The target was YtxJ, a bacillithiol system redox-active protein from Bacteroidota.

Target sequence: MKDWTSLNQISQIDDIKAVQGYSLIFKHSTRCSISMMAKRTFERYWDVIPDRVSLYFLDLINHRDISAYIAETFHVHHESPQILLIKDGECILDASHGDISADEVAEVINA

Starting nanobody, numbered sequentially along the chain: QVQLQESGGGLVQAGGSLRLSCTYSGQTSGLLAMGWFRQAPGKERETVATIFLRNGVTQYADAVKGRFTISRDNAKDTVYLEMNSLKPEDTAVYYCASFDGEGDDDYEFNWGQGTQVTVSS

Co-folded model of the target and the binder:
């Protein structure tokens, strides 16, 4: 039932910054097996994340400008793969590589 | 540069088990993850299992989940792939690779030379 909204325009980052509520950004490389496995594993277990969380997917290979803008906007050093959990325009959780966990995202939201 | 050596491949009957080993050496201080990959004849290389070295987190391809286990032995600088309930479709060359977190592309991994696994029916 959950599905990604693709990030393909810089203005979408401005929209995420301005919204009240939760947004999750997943930075992904389509040329990296570590990133592909992390994304699949995240999707396998993501039912624990409340439906009110907006889910965004970034294809890094085709959108390096958006990736750089995310890092600048939310003050989180770029890594790949990487998630950022945004609450009310501020990044409250970032995780990369083997630290990416849908359970942790849900725990932070429900804390 | 990290150097990787795989071993443990061979011929086994369906339902059988094998353990692959990947010994790593060289400049290993920057390693973040290790993985097992496989390539069957005429097919593209696919991910089998990965392990993140800092906290031991493992990830598995759906096709091998519940049958294969990736693990490590820090004393021997070795990562293992324990393969149980083997099927003919598991037949492939298995590669070990290492990831240091600096790139976005599998090309930037350090790759072993591969070890053949053949599962007969």
């Amino acid at each position: 039932m959950k599905d990604w909204t693709s990030l393909n325009q810089i203005s979408q980052i401005d929209d995420i910054k301005a919204v009240q509520g939760y947004s999750l950004i997943f930075k992904h490389s389509t040329r990296c097996s570590i990133s592909m496995m992390a994304k699949r594993t995240f999707e396998r277990y993501w039912d624990v994340i409340p439906d009110r969380v907006s889910l965004y997917f970034l294809d890094l290979i085709n959108h390096r400008d958006i990736s750089a803008y995310i890092a600048e906007t939310f003050h989180v050093h770029h890594e790949s793969p990487q998630i950022l959990l945004i609450k009310d325009g501020e990044c409250i959780l970032d995780a990369s590589h083997g630290d990416i966990s849908a359970d942790e995202v849900a725990e932070v939201i429900n804390a | 540069q990290v150097q990787l050596q795989e071993s443990g491949g061979g011929l086994v009957q369906a339902g059988g088990s094998l353990r692959l080993s990947c010994t790593y050496s060289g400049q290993t201080s920057g390693l973040l993850a290790m993985g097992w990959f496989r390539q069957a004849p005429g097919k593209e290389r696919e991910t089998v299992a990965t392990i993140f070295l800092r906290n031991g987190v493992t990830q598995y391809a759906d096709a091998v989940k519940g049958r294969f286990t990736i693990s490590r032995d820090n004393a021997k600088d070795t990562v293992y792939l324990e393969m149980n309930s083997l099927k003919p479709e598991d037949t492939a060359v298995y590669y070990c690779a290492s990831f240091d977190g600096e790139g976005d592309d599998d090309y930037e991994f350090n790759w072993g030379q591969g070890t053949q696994v053949t599962v007969s029916s």

All structures and effects described here are predictions from a structural model, unverified by experiment.

In the first step, the T50P/R54Y/G101P/D104S variant showed poorer predicted binding than the starting design, which remained the current lead. Originally, the binder's Thr50 lay against the target's Ile34, while its Arg54 and Asp104 formed salt bridges to the target's Asp99 and Arg64. The mutations removed both charges and added two backbone-restricting prolines. The variant could not be placed reliably on the target, and no single cause could be identified.

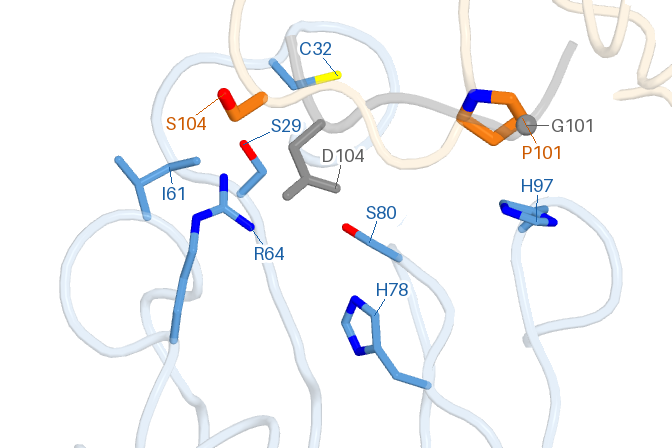
D104S and G101P near target Ser29, Arg64 and His97, with old side chains in gray, new ones in orange and target residues in blue. Only one of the repeated predictions is pictured each time, with dashes for its possible hydrogen bonds; some don't hold up in repeat predictions, and the text doesn't count them.

The next step examined D104F, and the prediction was essentially unchanged binding. Phenylalanine kept the backbone hydrogen bond to the target's Ser29 and exchanged the salt bridge for packing against Leu60, Ile61 and Arg64. Nonpolar contact may have compensated for the lost charge pair. The mutation was not retained.

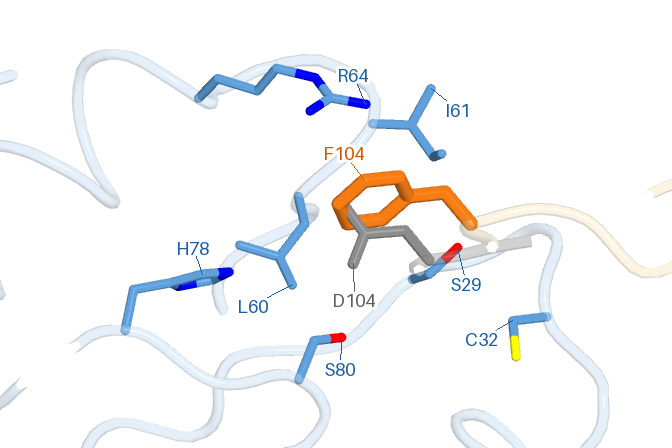
D104F beside target Ser29, Leu60, Ile61 and Arg64.

With F52G/R54Y/F99P/F109L, predicted binding went down sharply. The three binder phenylalanines had together covered the target's Cys32, Ile34, His97 and Gly98, and the variant had no dependable bound arrangement. Losing so much aromatic surface along with the bridge to the target's Asp99 was probably too much at once.

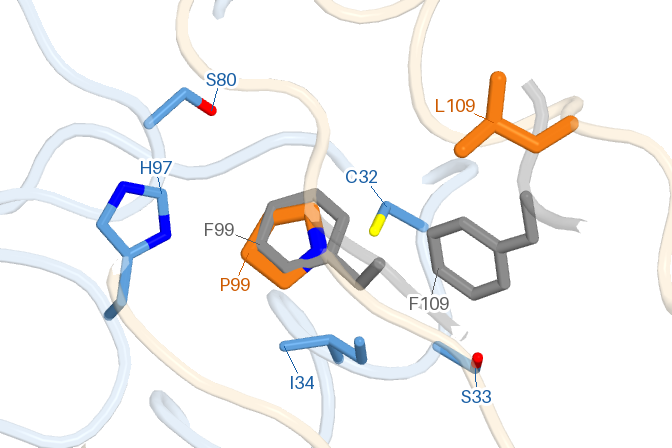
F99P and F109L near target Cys32, Ile34 and His97.

Variant L32V/F99A was predicted to be affinity-lowering. The binder's Leu32 had only grazed the target's His97, whereas its Phe99 had rested on both Ile34 and His97. The new contacts were uncertain, but removing the ring with nothing to replace it may have left this patch poorly covered.

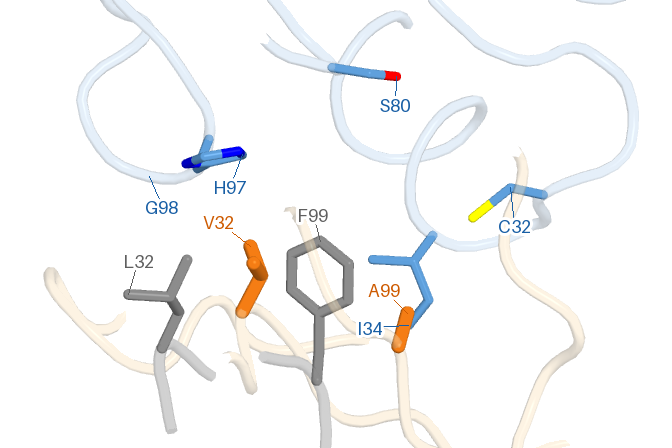
F99A and L32V near target Ile34 and His97.

For D104E/E108D, the computed result was better binding, and the variant became the current lead. Longer by one methylene, the binder's Glu104 kept the bonds to the target's Ser29 and Arg64, added a hydrogen bond to His78 and packed against Leu60 and Ser80. The binder's Asp62 also gained a salt bridge to the target's Arg40. Position 108 made no lasting contact in either form, so glutamate's reach was the likelier explanation, although it was not tested alone.

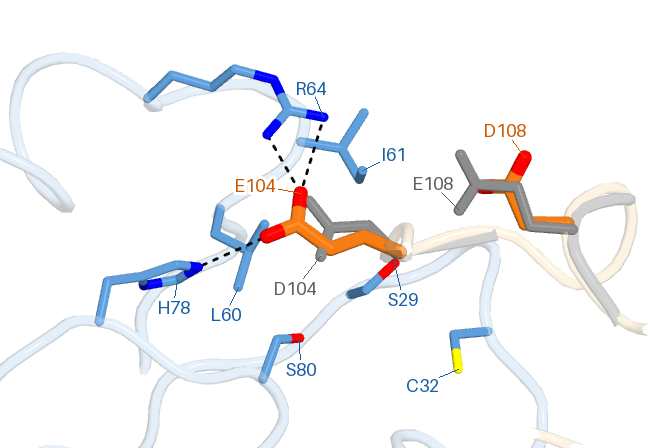
D104E and E108D with target Leu60, Arg64, His78 and Ser80.

The A33S/F52D/D106K/F109W variant showed much poorer modelled binding and was set aside. The binder's Asp106 had fitted closely against the target's Arg31, Cys32 and Ser33, hydrogen-bonding to both the backbone and the side chain of the serine. A long, positive lysine seemed ill suited to that site, as did aspartate at binder position 52, where a ring had covered the target's Ile34, His97 and Gly98. No reliable complex emerged to support either explanation.

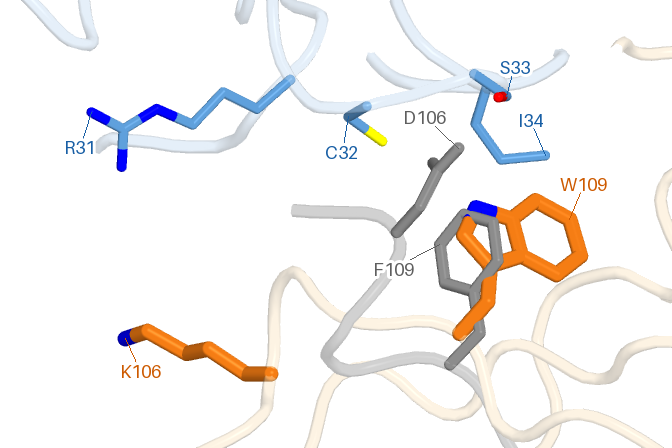
D106K and F109W, overlaid on the earlier design's pose, beside target Arg31, Cys32, Ser33 and Ile34.

When L32V/F52Y was examined, the prediction was enhanced binding, and both mutations were carried forward. The binder's Val32 still touched the target's His97, and its Tyr52 covered the same residues as phenylalanine had. Farther away, the binder's Gln59 and Tyr60 gained contacts with the target's Thr41 and Arg44, while its Thr50 lost touch with Ile34. The contacts at the mutated positions did not explain the gain.

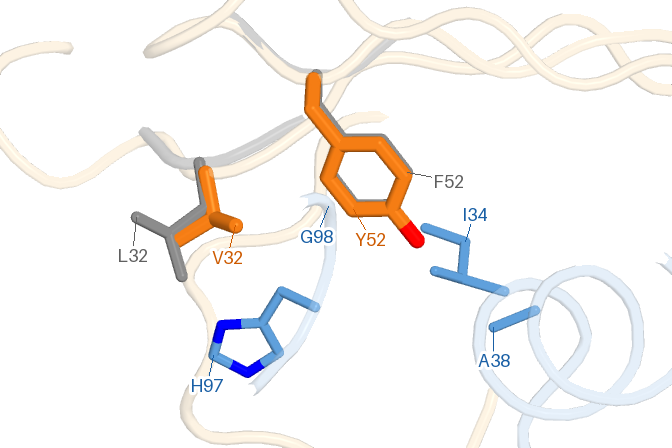
F52Y and L32V beside target Ile34, His97 and Gly98.

With R54T/D106S, computed binding fell steeply. The mutations removed the binder's charged partner for the target's Asp99 and the carboxylate that had held Ser33. Either loss could have mattered, and the variant's position on the target was unresolved.

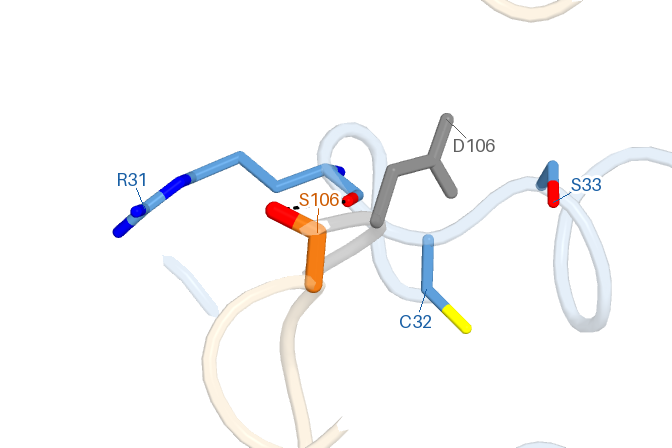
D106S beside target Arg31, Cys32 and Ser33.

Variant G101S/D106A was modelled as strongly affinity-lowering, again without a trustworthy complex. The binder's Gly101 had only brushed the target's His97, while alanine at 106 could offer no side-chain hydrogen bonds to Ser33. This suggested a need for Asp106, though the serine at 101 might also have contributed.

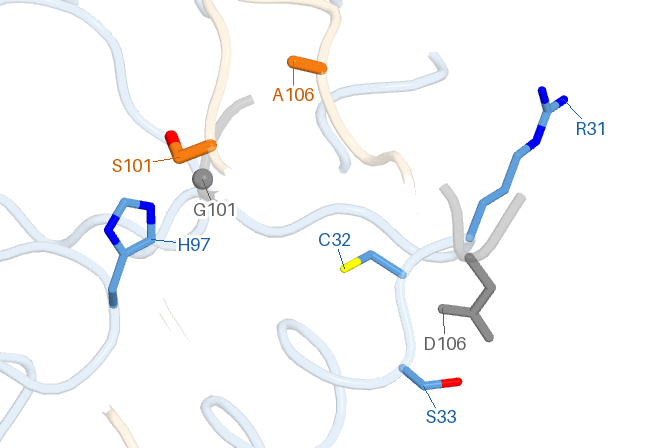
D106A and G101S, overlaid on the earlier design's pose, near target Arg31, Ser33 and His97.

For F109A, the expected result was better binding, making this the current lead. The binder's Phe109 had packed against the target's Cys32 and Ile34, and alanine made no persistent contact. Instead, the binder's Ala33 and Thr50 closed onto Ile34, and its Phe99 reached Cys32. The large ring may have kept its neighbours from settling, a reminder that a residue can touch the target without helping.

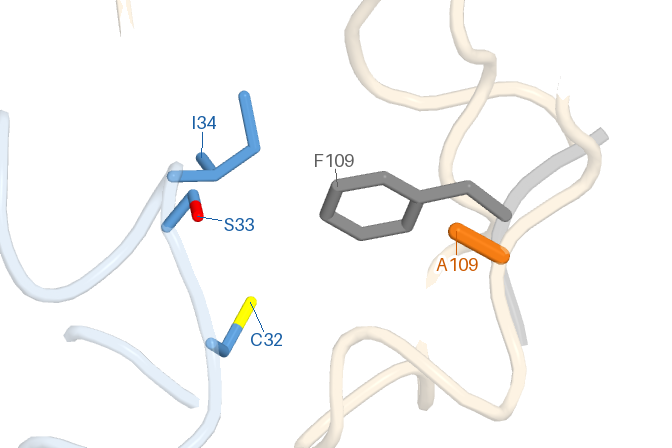
F109A near target Cys32, Ser33 and Ile34.

The D100G/G103M variant showed better predicted binding and took over as the current lead. Where the binder's Gly103 had scarcely met the target, methionine packed against the target's Ile34, Pro81 and His97 and made a backbone hydrogen bond to Ser80. Its flexible, nonpolar side chain plausibly filled vacant space. Position 100 had no steady contact before or after, although glycine there might have helped the CDR3 loop adjust.

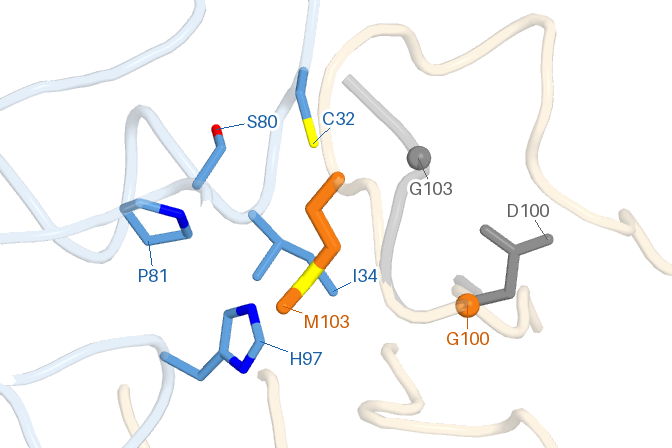
G103M and D100G with target Ile34, Ser80, Pro81 and His97.

The following step examined Q59G/G101A/E102R/D105L, and the prediction was reduced binding. Glycine at binder position 59 gave up most of the packing against the target's Met37 and Thr41, and the new Arg102 brought a positive charge close to the target's Arg64. Positions 101 and 105 kept their contacts, so lost packing and charge repulsion were the more plausible causes.

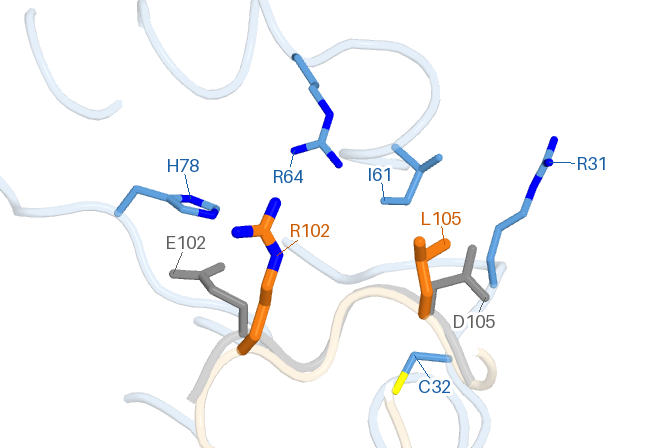
D105L and E102R near target Arg31, Arg64 and His78.

With E102S/D106T, modelled binding dropped a long way. The binder's Ser102 made only glancing contact with the target's Ser80. Its Thr106 still bonded to the target backbone at Arg31 and Ser33, but lost the hydrogen bond to the serine side chain and the packing against Cys32 and Ser33. Other contacts with the target's Ser33, Thr41 and Tyr45 also disappeared. A neutral, branched residue apparently could not stand in for aspartate.

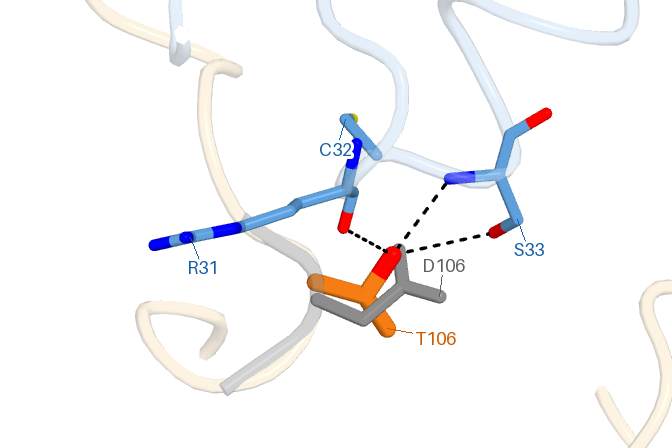
D106T beside target Arg31, Cys32 and Ser33.

Variant E102D/D106G was predicted to be severely affinity-lowering, and no bound geometry could be assigned with confidence. The change at binder position 102 conserved the charge of a residue with no stable contact. Suspicion therefore fell on Gly106, which had no side chain to offer the target's Ser33.

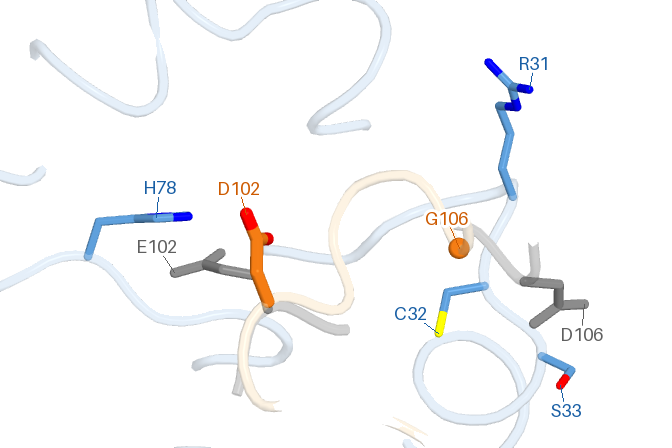
D106G and E102D near target Arg31, Ser33 and His78.

For T50M/E104Q, the computed result was much worse binding. The binder's Gln104 still hydrogen-bonded to the target's Ser29 and His78, but the salt bridge to Arg64 became a hydrogen bond and the Leu60 contact vanished. The bulkier Met50 touched the target's Ser33 as well as Ile34, and several other contacts shifted. Since uncharged phenylalanine had earlier been tolerated at 104, charge loss alone was a doubtful explanation, and lost packing or crowding at 50 may have contributed.

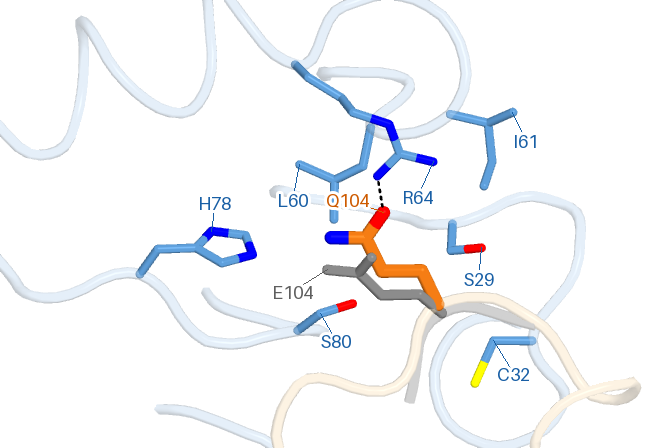
E104Q beside target Ser29, Leu60, Arg64 and His78.

The M34V/F99A/G101P/E102F variant showed better modelled binding and became the current lead. The binder's Pro101 kept the backbone hydrogen bond to the target's His97 and added one to the backbone of Ser80. Its Phe102 lay against the target's His78 and also made a backbone hydrogen bond to Ser80. The binder's Val34 and Ala99 hardly reached the target, but its Ala33 and Phe37 now met Ile34, and its Met103 met Cys32. F99A and G101P had each appeared in poorer variants, so their effects may have depended on the surrounding residues. None of the four mutations could be credited alone.

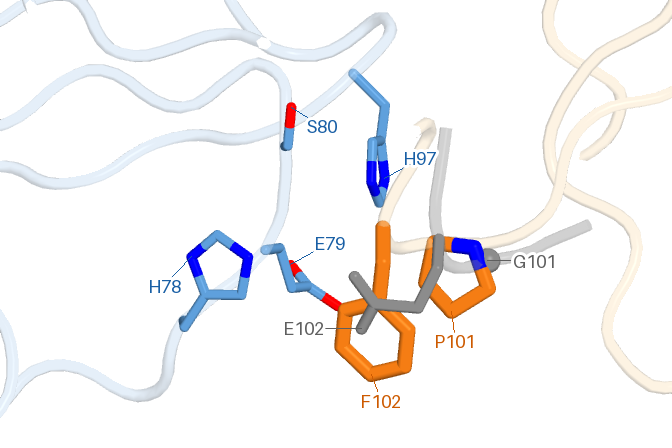
G101P and E102F beside target His78, Ser80 and His97.

With V34L/P101S, predicted binding went down greatly, and the current lead was kept. The binder's Ser101 retained the bond to the target's His97 but lost the backbone pairing with Ser80, and its Met103 also lost contact with that serine. Proline had probably held the loop in a favorable shape. The binder's Leu34 made no stable target contact, though an effect within the nanobody could not be excluded.

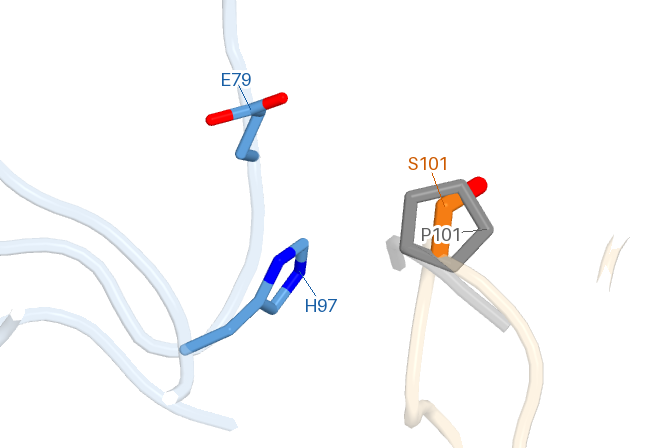
P101S near target Glu79 and His97.

The best design overall came from step 16 and carried L32V/M34V/F52Y/F99A/D100G/G101P/E102F/G103M/D104E/E108D/F109A. It was predicted to bind far better than the starting nanobody, with a confidently modelled interface.

Final sequence: QVQLQESGGGLVQAGGSLRLSCTYSGQTSGLVAVGWFRQAPGKERETVATIYLRNGVTQYADAVKGRFTISRDNAKDTVYLEMNSLKPEDTAVYYCASAGPFMEDDYDANWGQGTQVTVSS

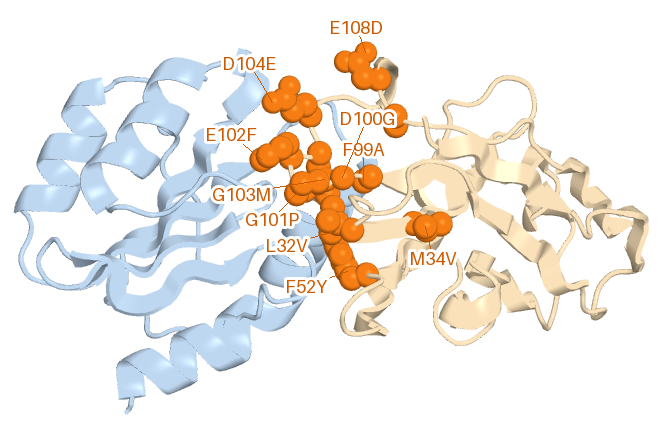
The whole final complex, with the target in pale blue, the binder in pale orange and side chains that differ from the start as orange spheres.

Against this target, the predictions favored an interface carried by binder residues 101 to 106. The clearest preference was for aspartate at 106, facing the target's Arg31 to Ser33: every variant that replaced it fared far worse, although each carried other mutations. Also favored were a long acidic side chain at 104 for the target's Arg64, a flexible nonpolar one at 103 for Cys32, Ile34 and Pro81, an aromatic ring at 102 for His78, and proline at 101 beside Ser80. Outside this loop, the better designs kept an aromatic residue at 52 over the target's His97 and Gly98, arginine at 54 for Asp99, and glutamine at 59 against Met37.

The predictions also favored a small residue at 109, and accepted one at 99 in a design whose other side chains covered the target's Ile34. They argued against replacing Asp106 and, less certainly, against serine at 101, a positive charge near the target's Arg64, added bulk at 50 combined with a neutral amide at 104, and stripping several aromatic contacts at once.